# Designing a Nanobody Against a RelE/StbE Family Toxin

The target is an addiction module toxin of the RelE/StbE family, the toxic partner in a toxin-antitoxin pair. The binder is a 116-residue nanobody.

Target sequence: MSYKLVFTKSYEKKLLKFLRKNRNLVEKYEKTIYILEKNPFHPSLRLHKLSGKLRDFHSVSIDMSYRIVIDFIIEDEKIIPINIGSHDEIY

Starting nanobody: QLQLVESGGGLVQAGGSMRLSCAASGSILVYAMGWHRQAPGKQRELVAAIQLGSINYDDSVKGRFTISRDNTKNTVYLQMNSLKVEDTAVYYCARSKFFDDTDIYWGQGTQVTVSS

This is the structural model for those sequences.
Amino acid sequence: MSYKLVFTKSYEKKLLKFLRKNRNLVEKYEKTIYILEKNPFHPSLRLHKLSGKLRDFHSVSIDMSYRIVIDFIIEDEKIIPINIGSHDEIY
Amino acid sequence: QLQLVESGGGLVQAGGSMRLSCAASGSILVYAMGWHRQAPGKQRELVAAIQLGSINYDDSVKGRFTISRDNTKNTVYLQMNSLKVEDTAVYYCARSKFFDDTDIYWGQGTQVTVSS
């Protein structure tokens, strides 16, 4: 089951800034996005709902350190990335 | 060294359709990817560009051309519909060297010829 990824201008700015600081993550990021489009429930993504102020959003993992915050819209089969960073940077 | 290889060009009648492909030897999603064209005796001009979810078209091709990509194949496409004789040109694939840099890697080009 595949979902449509929707990139907002706000997220694009955050992503490009993050990747300038973390050029070594470009390939991992693109792999994560590929898996996310194909199957957001793939075990490697560690998809889970966030708590607290972010409780309406989910997280998927790029690796052990970095993750993408997404708006997971099941009824529209859409995924909207919201933020990217380390665990501490997104909470 | 990034390599960009265009394919899919050829001869087509006016009103017809053609799809160009650009295979990249490296990442494309986060870089500005584009198609440019150069008609005989004219300067190279931007046709369409894509970066992440942002897409831009030259006014002369809006509604007729569609840029897209397949990140798993590092490939960018240009779907060209309702082709006109004035679309005749060599089409070049391009990728920015950095995420927001104007320096560009160019492909070798593929000829598109639209006959009346």
């Amino acid at each position: 089951m595949s979902y449509k990824l929707v990139f907002t201008k706000s997220y694009e700015k955050k992503l490009l800034k993050f990747l300038r600081k973390n050029r070594n993550l470009v390939e991992k990021y693109e792999k994560t996005i590929y898996i996310l489009e194909k199957n957001p429930f793939h075990p490697s993504l560690r998809l889970h709902k966030l708590s607290g102020k972010l409780r309406d959003f989910h997280s998927v993992s790029i690796d052990m350190s970095y993750r993408i915050v997404i708006d997971f819209i099941i009824e529209d089969e859409k995924i909207i990335p919201i933020n990217i960073g380390s665990h501490d940077e997104i909470y | 060294q990034l390599q960009l290889v265009e394919s899919g060009g050829g001869l087509v009648q006016a009103g017809g359709s053609m799809r160009l492909s650009c295979a990249a030897s490296g990442s494309i999603l986060v870089y500005a990817m584009g198609w440019h064209r150069q008609a005989p005796g004219k300067q190279r001009e931007l046709v369409a560009a894509i970066q992440l979810g942002s897409i831009n078209y030259d006014d002369s091709v809006k509604g007729r051309f569609t840029i897209s990509r397949d990140n798993t194949k590092n490939t960018v496409y240009l779907q060209m519909n309702s082709l006109k004789v004035e679309d005749t040109a060599v089409y070049y694939c391009a990728r920015s060297k950095f995420f927001d840099d104007t320096d560009i890697y160019w492909g070798q080009g593929t000829q598109v010829t639209v006959s009346s």

The site is largely helical, mixing hydrophobic target residues such as Leu15, Leu16, Leu19 and Val26 with charged ones such as Glu12, Arg20, Arg23 and Glu30. All three of the nanobody's binding loops (CDRs) reach it. Numbering is sequential along each chain and follows no antibody scheme.

Every structure and outcome here is computed, and none is confirmed by experiment. Each variant mutates the current lead, the best nanobody up to that point.

## 1. L29H+L52Y

The predicted effect of L29H+L52Y on binding is unfavorable. In the starting nanobody, Leu29 in CDR1 rests on target Ile33, while Leu52 in CDR2 lies against target Phe7, Glu12, Leu15 and Leu16. More polar rings may suit these largely oily surfaces poorly, but the variant has no reliable pose to inspect. The starting design remains the current lead.

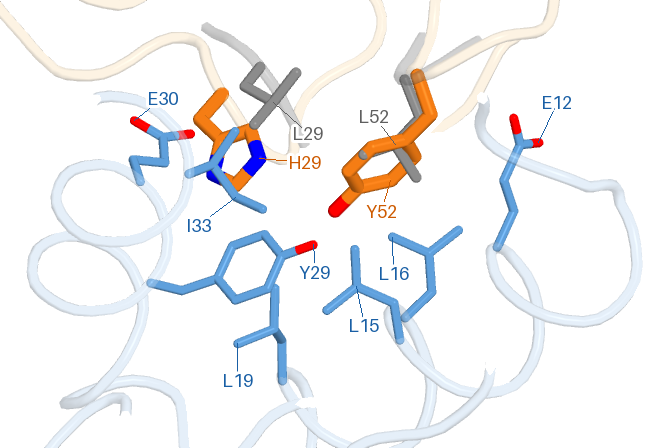
L29H+L52Y is laid onto the earlier pose, with old side chains gray, new ones orange, and target residues, including Leu15, Leu16 and Ile33, blue. These views use one predicted model apiece and draw its polar contacts as dashes; the text follows the consensus of the predictions, so the two can differ.

## 2. L52Y+G53K

For L52Y+G53K, the computed binding outlook is strongly negative, and the current lead stays. Beside the binder's Leu52, Gly53 makes a backbone hydrogen bond to target Glu12. Enlarging both residues may crowd CDR2, although the variant cannot be placed with confidence and neither mutation is tested alone.

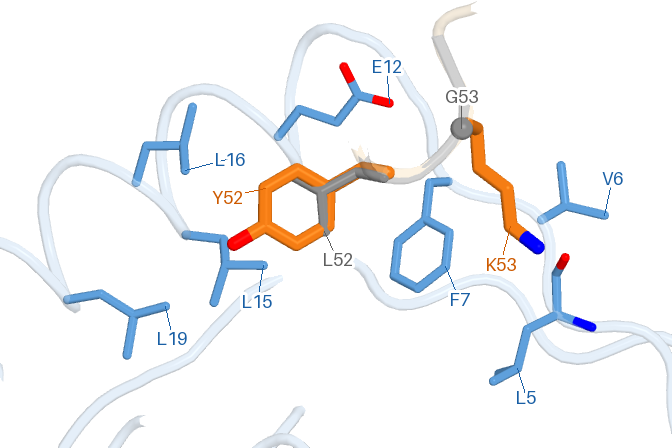
L52Y+G53K is laid onto the earlier pose near target Phe7, Glu12 and Leu16.

## 3. Y31D+F99M

Carrying Y31D+F99M, the binder is expected to attach less firmly. Phe99 in CDR3 spans target Leu16, Leu19, Arg20 and Val26, whereas methionine reaches only Arg23. The binder's Phe98 shifts onto the two leucines, but its Val30 loses hold of target Leu19 and Glu30. Position 31 in CDR1 has no lasting contact either way. The rearranged packing may be the cost, and both mutations are dropped.

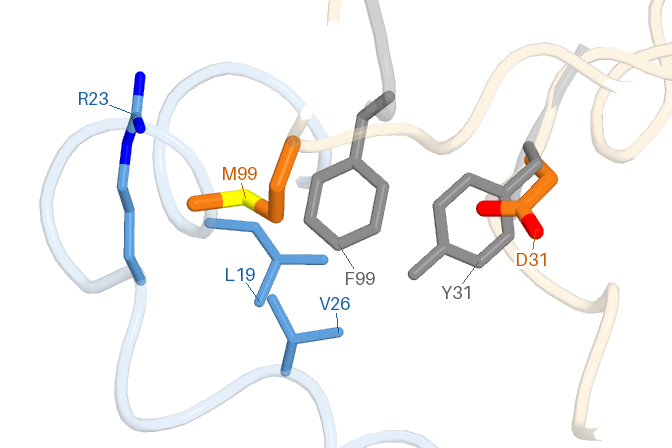
Y31D+F99M appears with target Leu19, Arg23 and Val26, the old binder laid onto the new pose.

## 4. L29M+F99D

For L29M+F99D, predicted binding is essentially unchanged. Binder Met29 keeps target Ile33 and adds Tyr29 and Glu30, including a backbone hydrogen bond to the latter. Binder Asp99 trades aromatic packing for a salt bridge to target Arg23, while neighboring Asp100 loses its bridge to target Arg20. Gains and losses may cancel, and the current lead is retained.

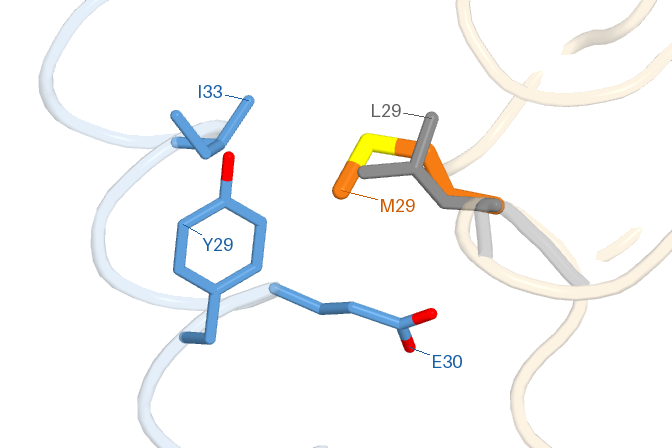
L29M is shown with target Tyr29, Glu30 and Ile33.

## 5. S54E+F98M

According to the prediction, S54E+F98M binds better than the current lead. Ser54 in CDR2 hydrogen-bonds to target Glu12; the longer, negative glutamate instead pairs with target Arg20. In CDR3, Phe98 leans on target Arg23, whereas Met98 only grazes Leu16 and Leu19. The pose shifts, and CDR1 loses its hydrogen bonds to target Glu30. The salt bridge is a plausible benefit, but the mutations' effects cannot be separated. Both carry forward.

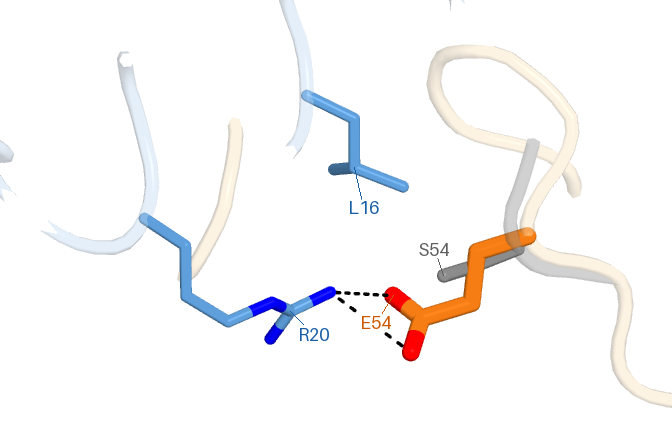
S54E appears with target Leu16 and Arg20, the old binder laid onto the new pose.

## 6. F99H

Modelling suggests that F99H enhances recognition of the target. In the current lead, Phe99 covers target Leu16, Leu19, Arg20 and Arg23, yet histidine makes no stable contact. The pose shifts again, and binder Met98 now occupies that patch. The binder's Tyr31 meets target Val26, and its Gln51 and Glu54 meet target Leu16, though some other CDR1 packing is lost. The gain thus seems indirect, arising from how the whole nanobody sits. F99H is kept.

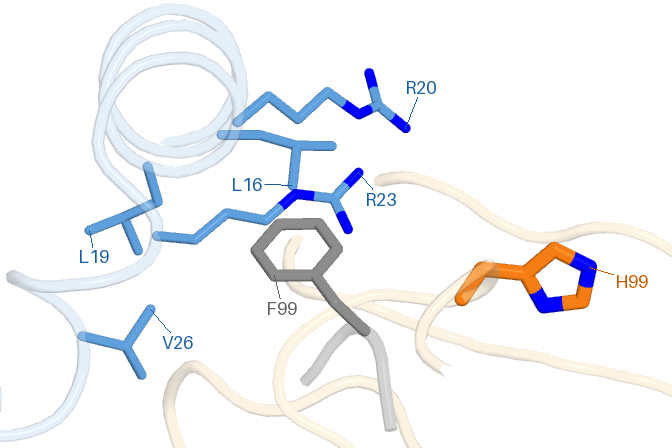
F99H is shown with target Leu16, Leu19, Arg20 and Arg23.

## 7. L52D+D101S

L52D+D101S is predicted to be highly unfavorable and is discarded. Binder Leu52 sits against target Glu12, Leu15 and Leu16, while Asp101 in CDR3 only brushes target Arg23. No dependable pose emerges. An aspartate at 52 would put negative charge beside leucines and another acid, making it the likelier culprit.

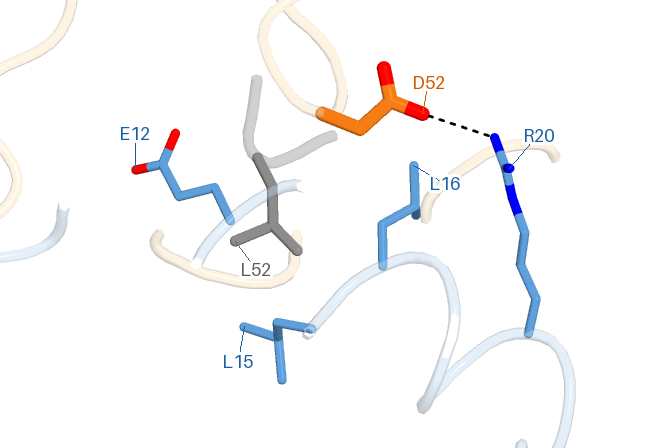
L52D is shown with target Glu12, Leu15 and Leu16.

## 8. L29P+M98Q

The modelled binding outlook for L29P+M98Q is strongly negative. Binder Leu29 touches target Phe7 and Ile33; proline holds neither, although binder Ile28 picks up Ile33. Binder Gln98 keeps target Arg20 and Arg23 but gives up Leu16 and Leu19. Losing hydrophobic contact in both loops may explain the drop. Neither mutation is kept.

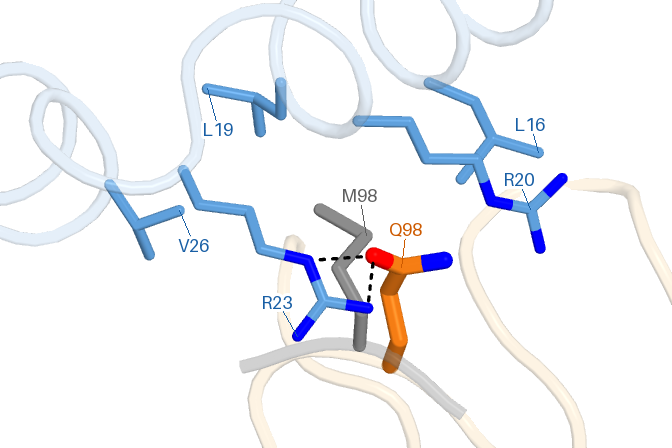
M98Q is shown with target Leu16, Leu19, Arg20 and Arg23.

## 9. K97R+M98Y

With K97R+M98Y, the binder is expected to attach less firmly. Lys97 in CDR3 lies along target Val26 and Glu27, whereas arginine forms a salt bridge with Glu27. Binder Tyr98 exchanges target Leu16 for Val26 and hydrogen-bonds to the backbone of Leu19. These reasonable-looking contacts do not explain the decline. The current lead stands.

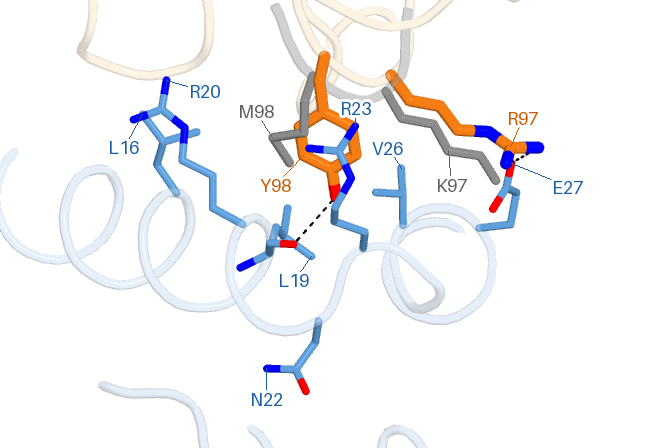
K97R+M98Y is shown with target Leu19, Arg23, Val26 and Glu27.

## 10. D100Q

For D100Q, predicted binding deteriorates sharply. Asp100 in the current lead's CDR3 forms a salt bridge with target Arg23. Glutamine is longer and uncharged, and the variant finds no trustworthy pose. Because the mutation stands alone, it points to this charge pair as an anchor. Asp100 stays.

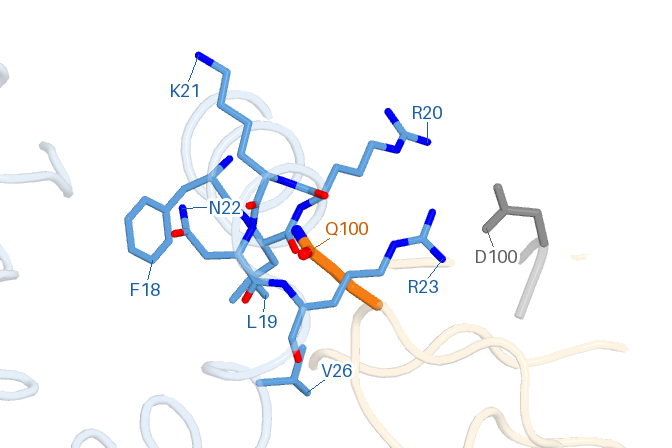
D100Q is laid onto the earlier pose near target Arg20, Asn22 and Arg23.

## 11. A32L+M98F

According to the prediction, A32L+M98F binds better than the current lead, which it replaces. Restored to binder position 98, phenylalanine covers target Leu19, Arg20 and Arg23 and exchanges Leu16 for Val26. A flat ring can suit both aliphatic residues and arginine side chains. Binder Val30 also regains target Leu19. Position 32 in CDR1 makes no persistent contact before or after, but leucine could help by shaping the loop, so neither mutation earns sole credit.

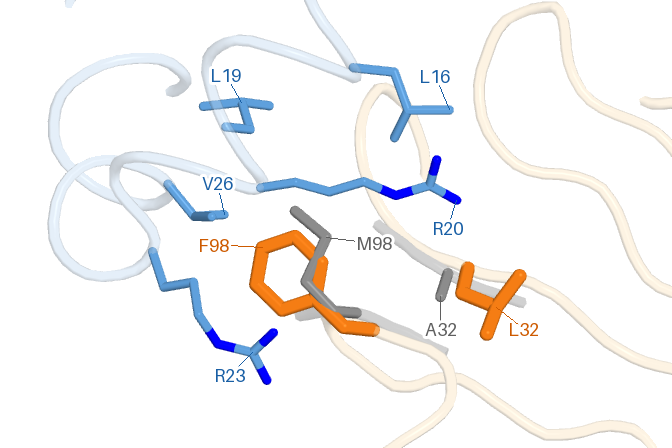
A32L+M98F is shown with target Leu19, Arg20, Arg23 and Val26.

## 12. F98W

Modelling suggests that F98W hinders recognition. Tryptophan meets the same target residues as phenylalanine, namely Leu19, Arg20, Arg23 and Val26, so the contacts alone give no explanation. The larger ring may fit less comfortably. The binder keeps Phe98.

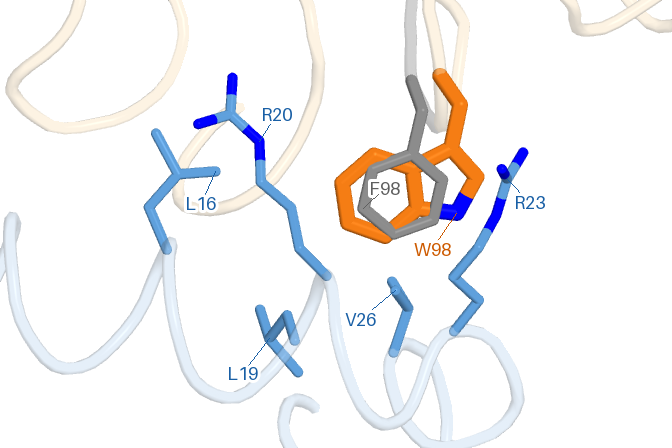
F98W is shown with target Leu19, Arg20, Arg23 and Val26.

## 13. V30W+Q51F

The computed effect of V30W+Q51F is highly unfavorable. Val30 in CDR1 nestles among target Leu19, Tyr29 and Glu30, and Gln51 in CDR2 rests on target Leu16. Large rings may overfill these spaces, though no reliable pose is available to check. The current lead is unchanged.

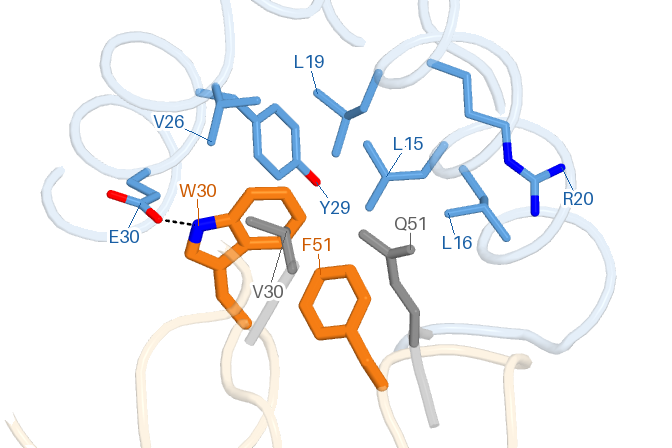
V30W+Q51F is shown with target Leu16, Leu19, Tyr29 and Glu30.

## 14. K97H+F98E

For K97H+F98E, the predicted binding outlook is strongly negative. In the current lead, Lys97 forms a salt bridge with target Glu27; histidine instead touches Val26. Binder Glu98 abandons the ring's broad packing and merely skims target Arg20. The bridge from binder Asp100 to target Arg23 also disappears. CDR3 seems to lose several supports at once, and the variant is discarded.

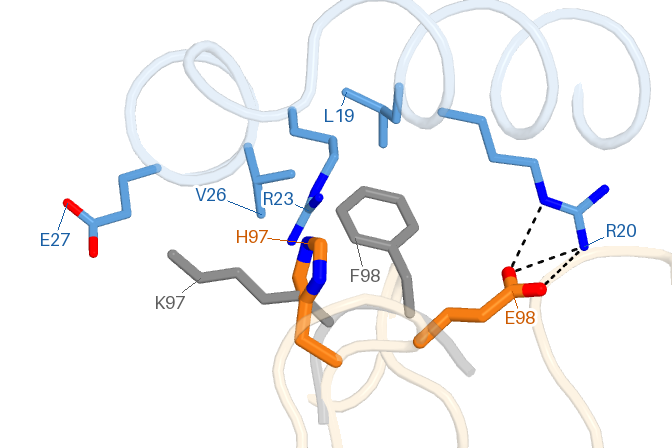
K97H+F98E is shown with target Arg20, Arg23, Val26 and Glu27.

## 15. F98D

Carrying F98D, the binder is expected to attach about as firmly as before. Aspartate gives up target Leu19, Arg20 and Val26 but forms a salt bridge with Arg23. Binder Gln51 gains a hydrogen bond to target Arg20, and binder Lys97 settles against target Arg23. These interactions apparently offset the lost packing. Without a clear gain, the current lead keeps Phe98.

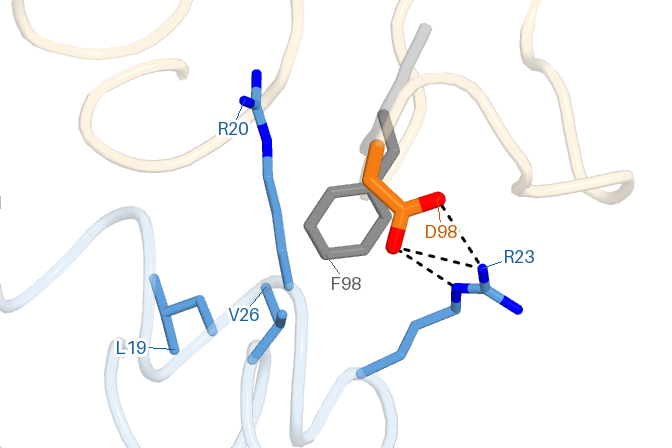
F98D is shown with target Leu19, Arg20, Arg23 and Val26.

## 16. G53S+F98N

For G53S+F98N, modelled binding deteriorates. Binder Ser53 preserves the backbone hydrogen bond to target Glu12, while binder Asn98 retains only target Arg23. Asparagine resembles aspartate in size but lacks its charge, so it may lose the ring's packing without compensation. A cost from serine cannot be excluded, and neither mutation is kept.

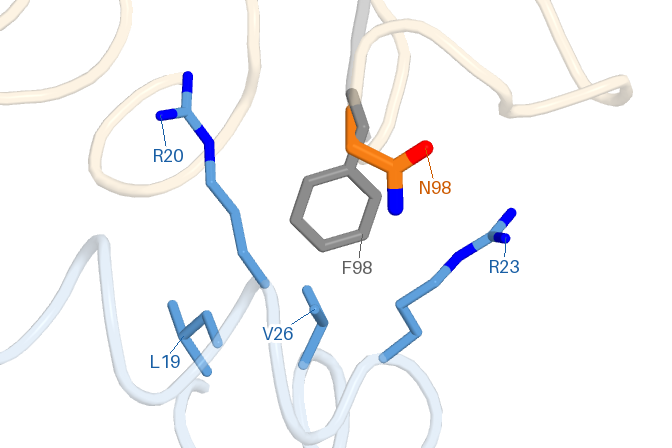
F98N is shown with target Leu19, Arg20, Arg23 and Val26.

## What the target wants from a binder

The best design overall is variant 11, predicted to bind far better than the start. It carries A32L+S54E+F99H, with position 98 back at phenylalanine.

Final sequence: QLQLVESGGGLVQAGGSMRLSCAASGSILVYLMGWHRQAPGKQRELVAAIQLGEINYDDSVKGRFTISRDNTKNTVYLQMNSLKVEDTAVYYCARSKFHDDTDIYWGQGTQVTVSS

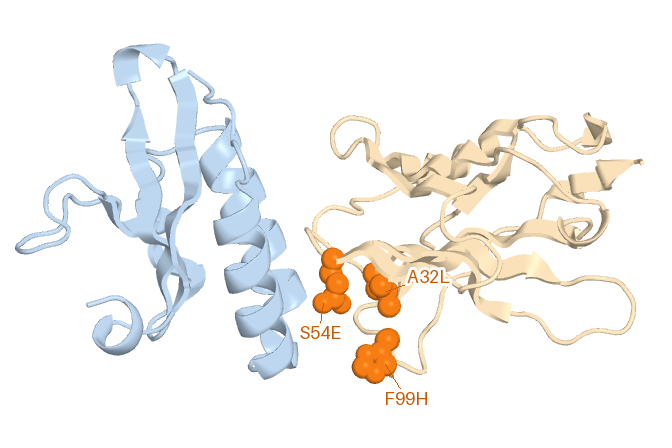
The final complex shows the target in pale blue and the binder in pale orange, with the side chains of A32L+S54E+F99H as orange spheres.

The predictions favor moderately sized hydrophobic side chains over the target's oily patch: binder Val30 against target Leu19 and Tyr29, and binder Leu52 against target Leu15 and Leu16. At binder position 98, they favor phenylalanine, although aspartate paired with target Arg23 does about as well. At 99, histidine is preferred to phenylalanine despite making no lasting contact.

Around this patch, they favor complementary charges, with the binder's Glu54, Lys97 and Asp100 facing the target's Arg20, Glu27 and Arg23, respectively. Hydrogen bonds from binder Ser27 to target Glu30 and from binder Gly53 to target Glu12 complete the rim.

The clearest changes to avoid in the binder are neutral glutamine at 100 and tryptophan at 98. With less certainty, because the mutations come in pairs, the predictions also disfavor proline at 29, acid at 52, and bulky replacements at 30 and 51 through 53.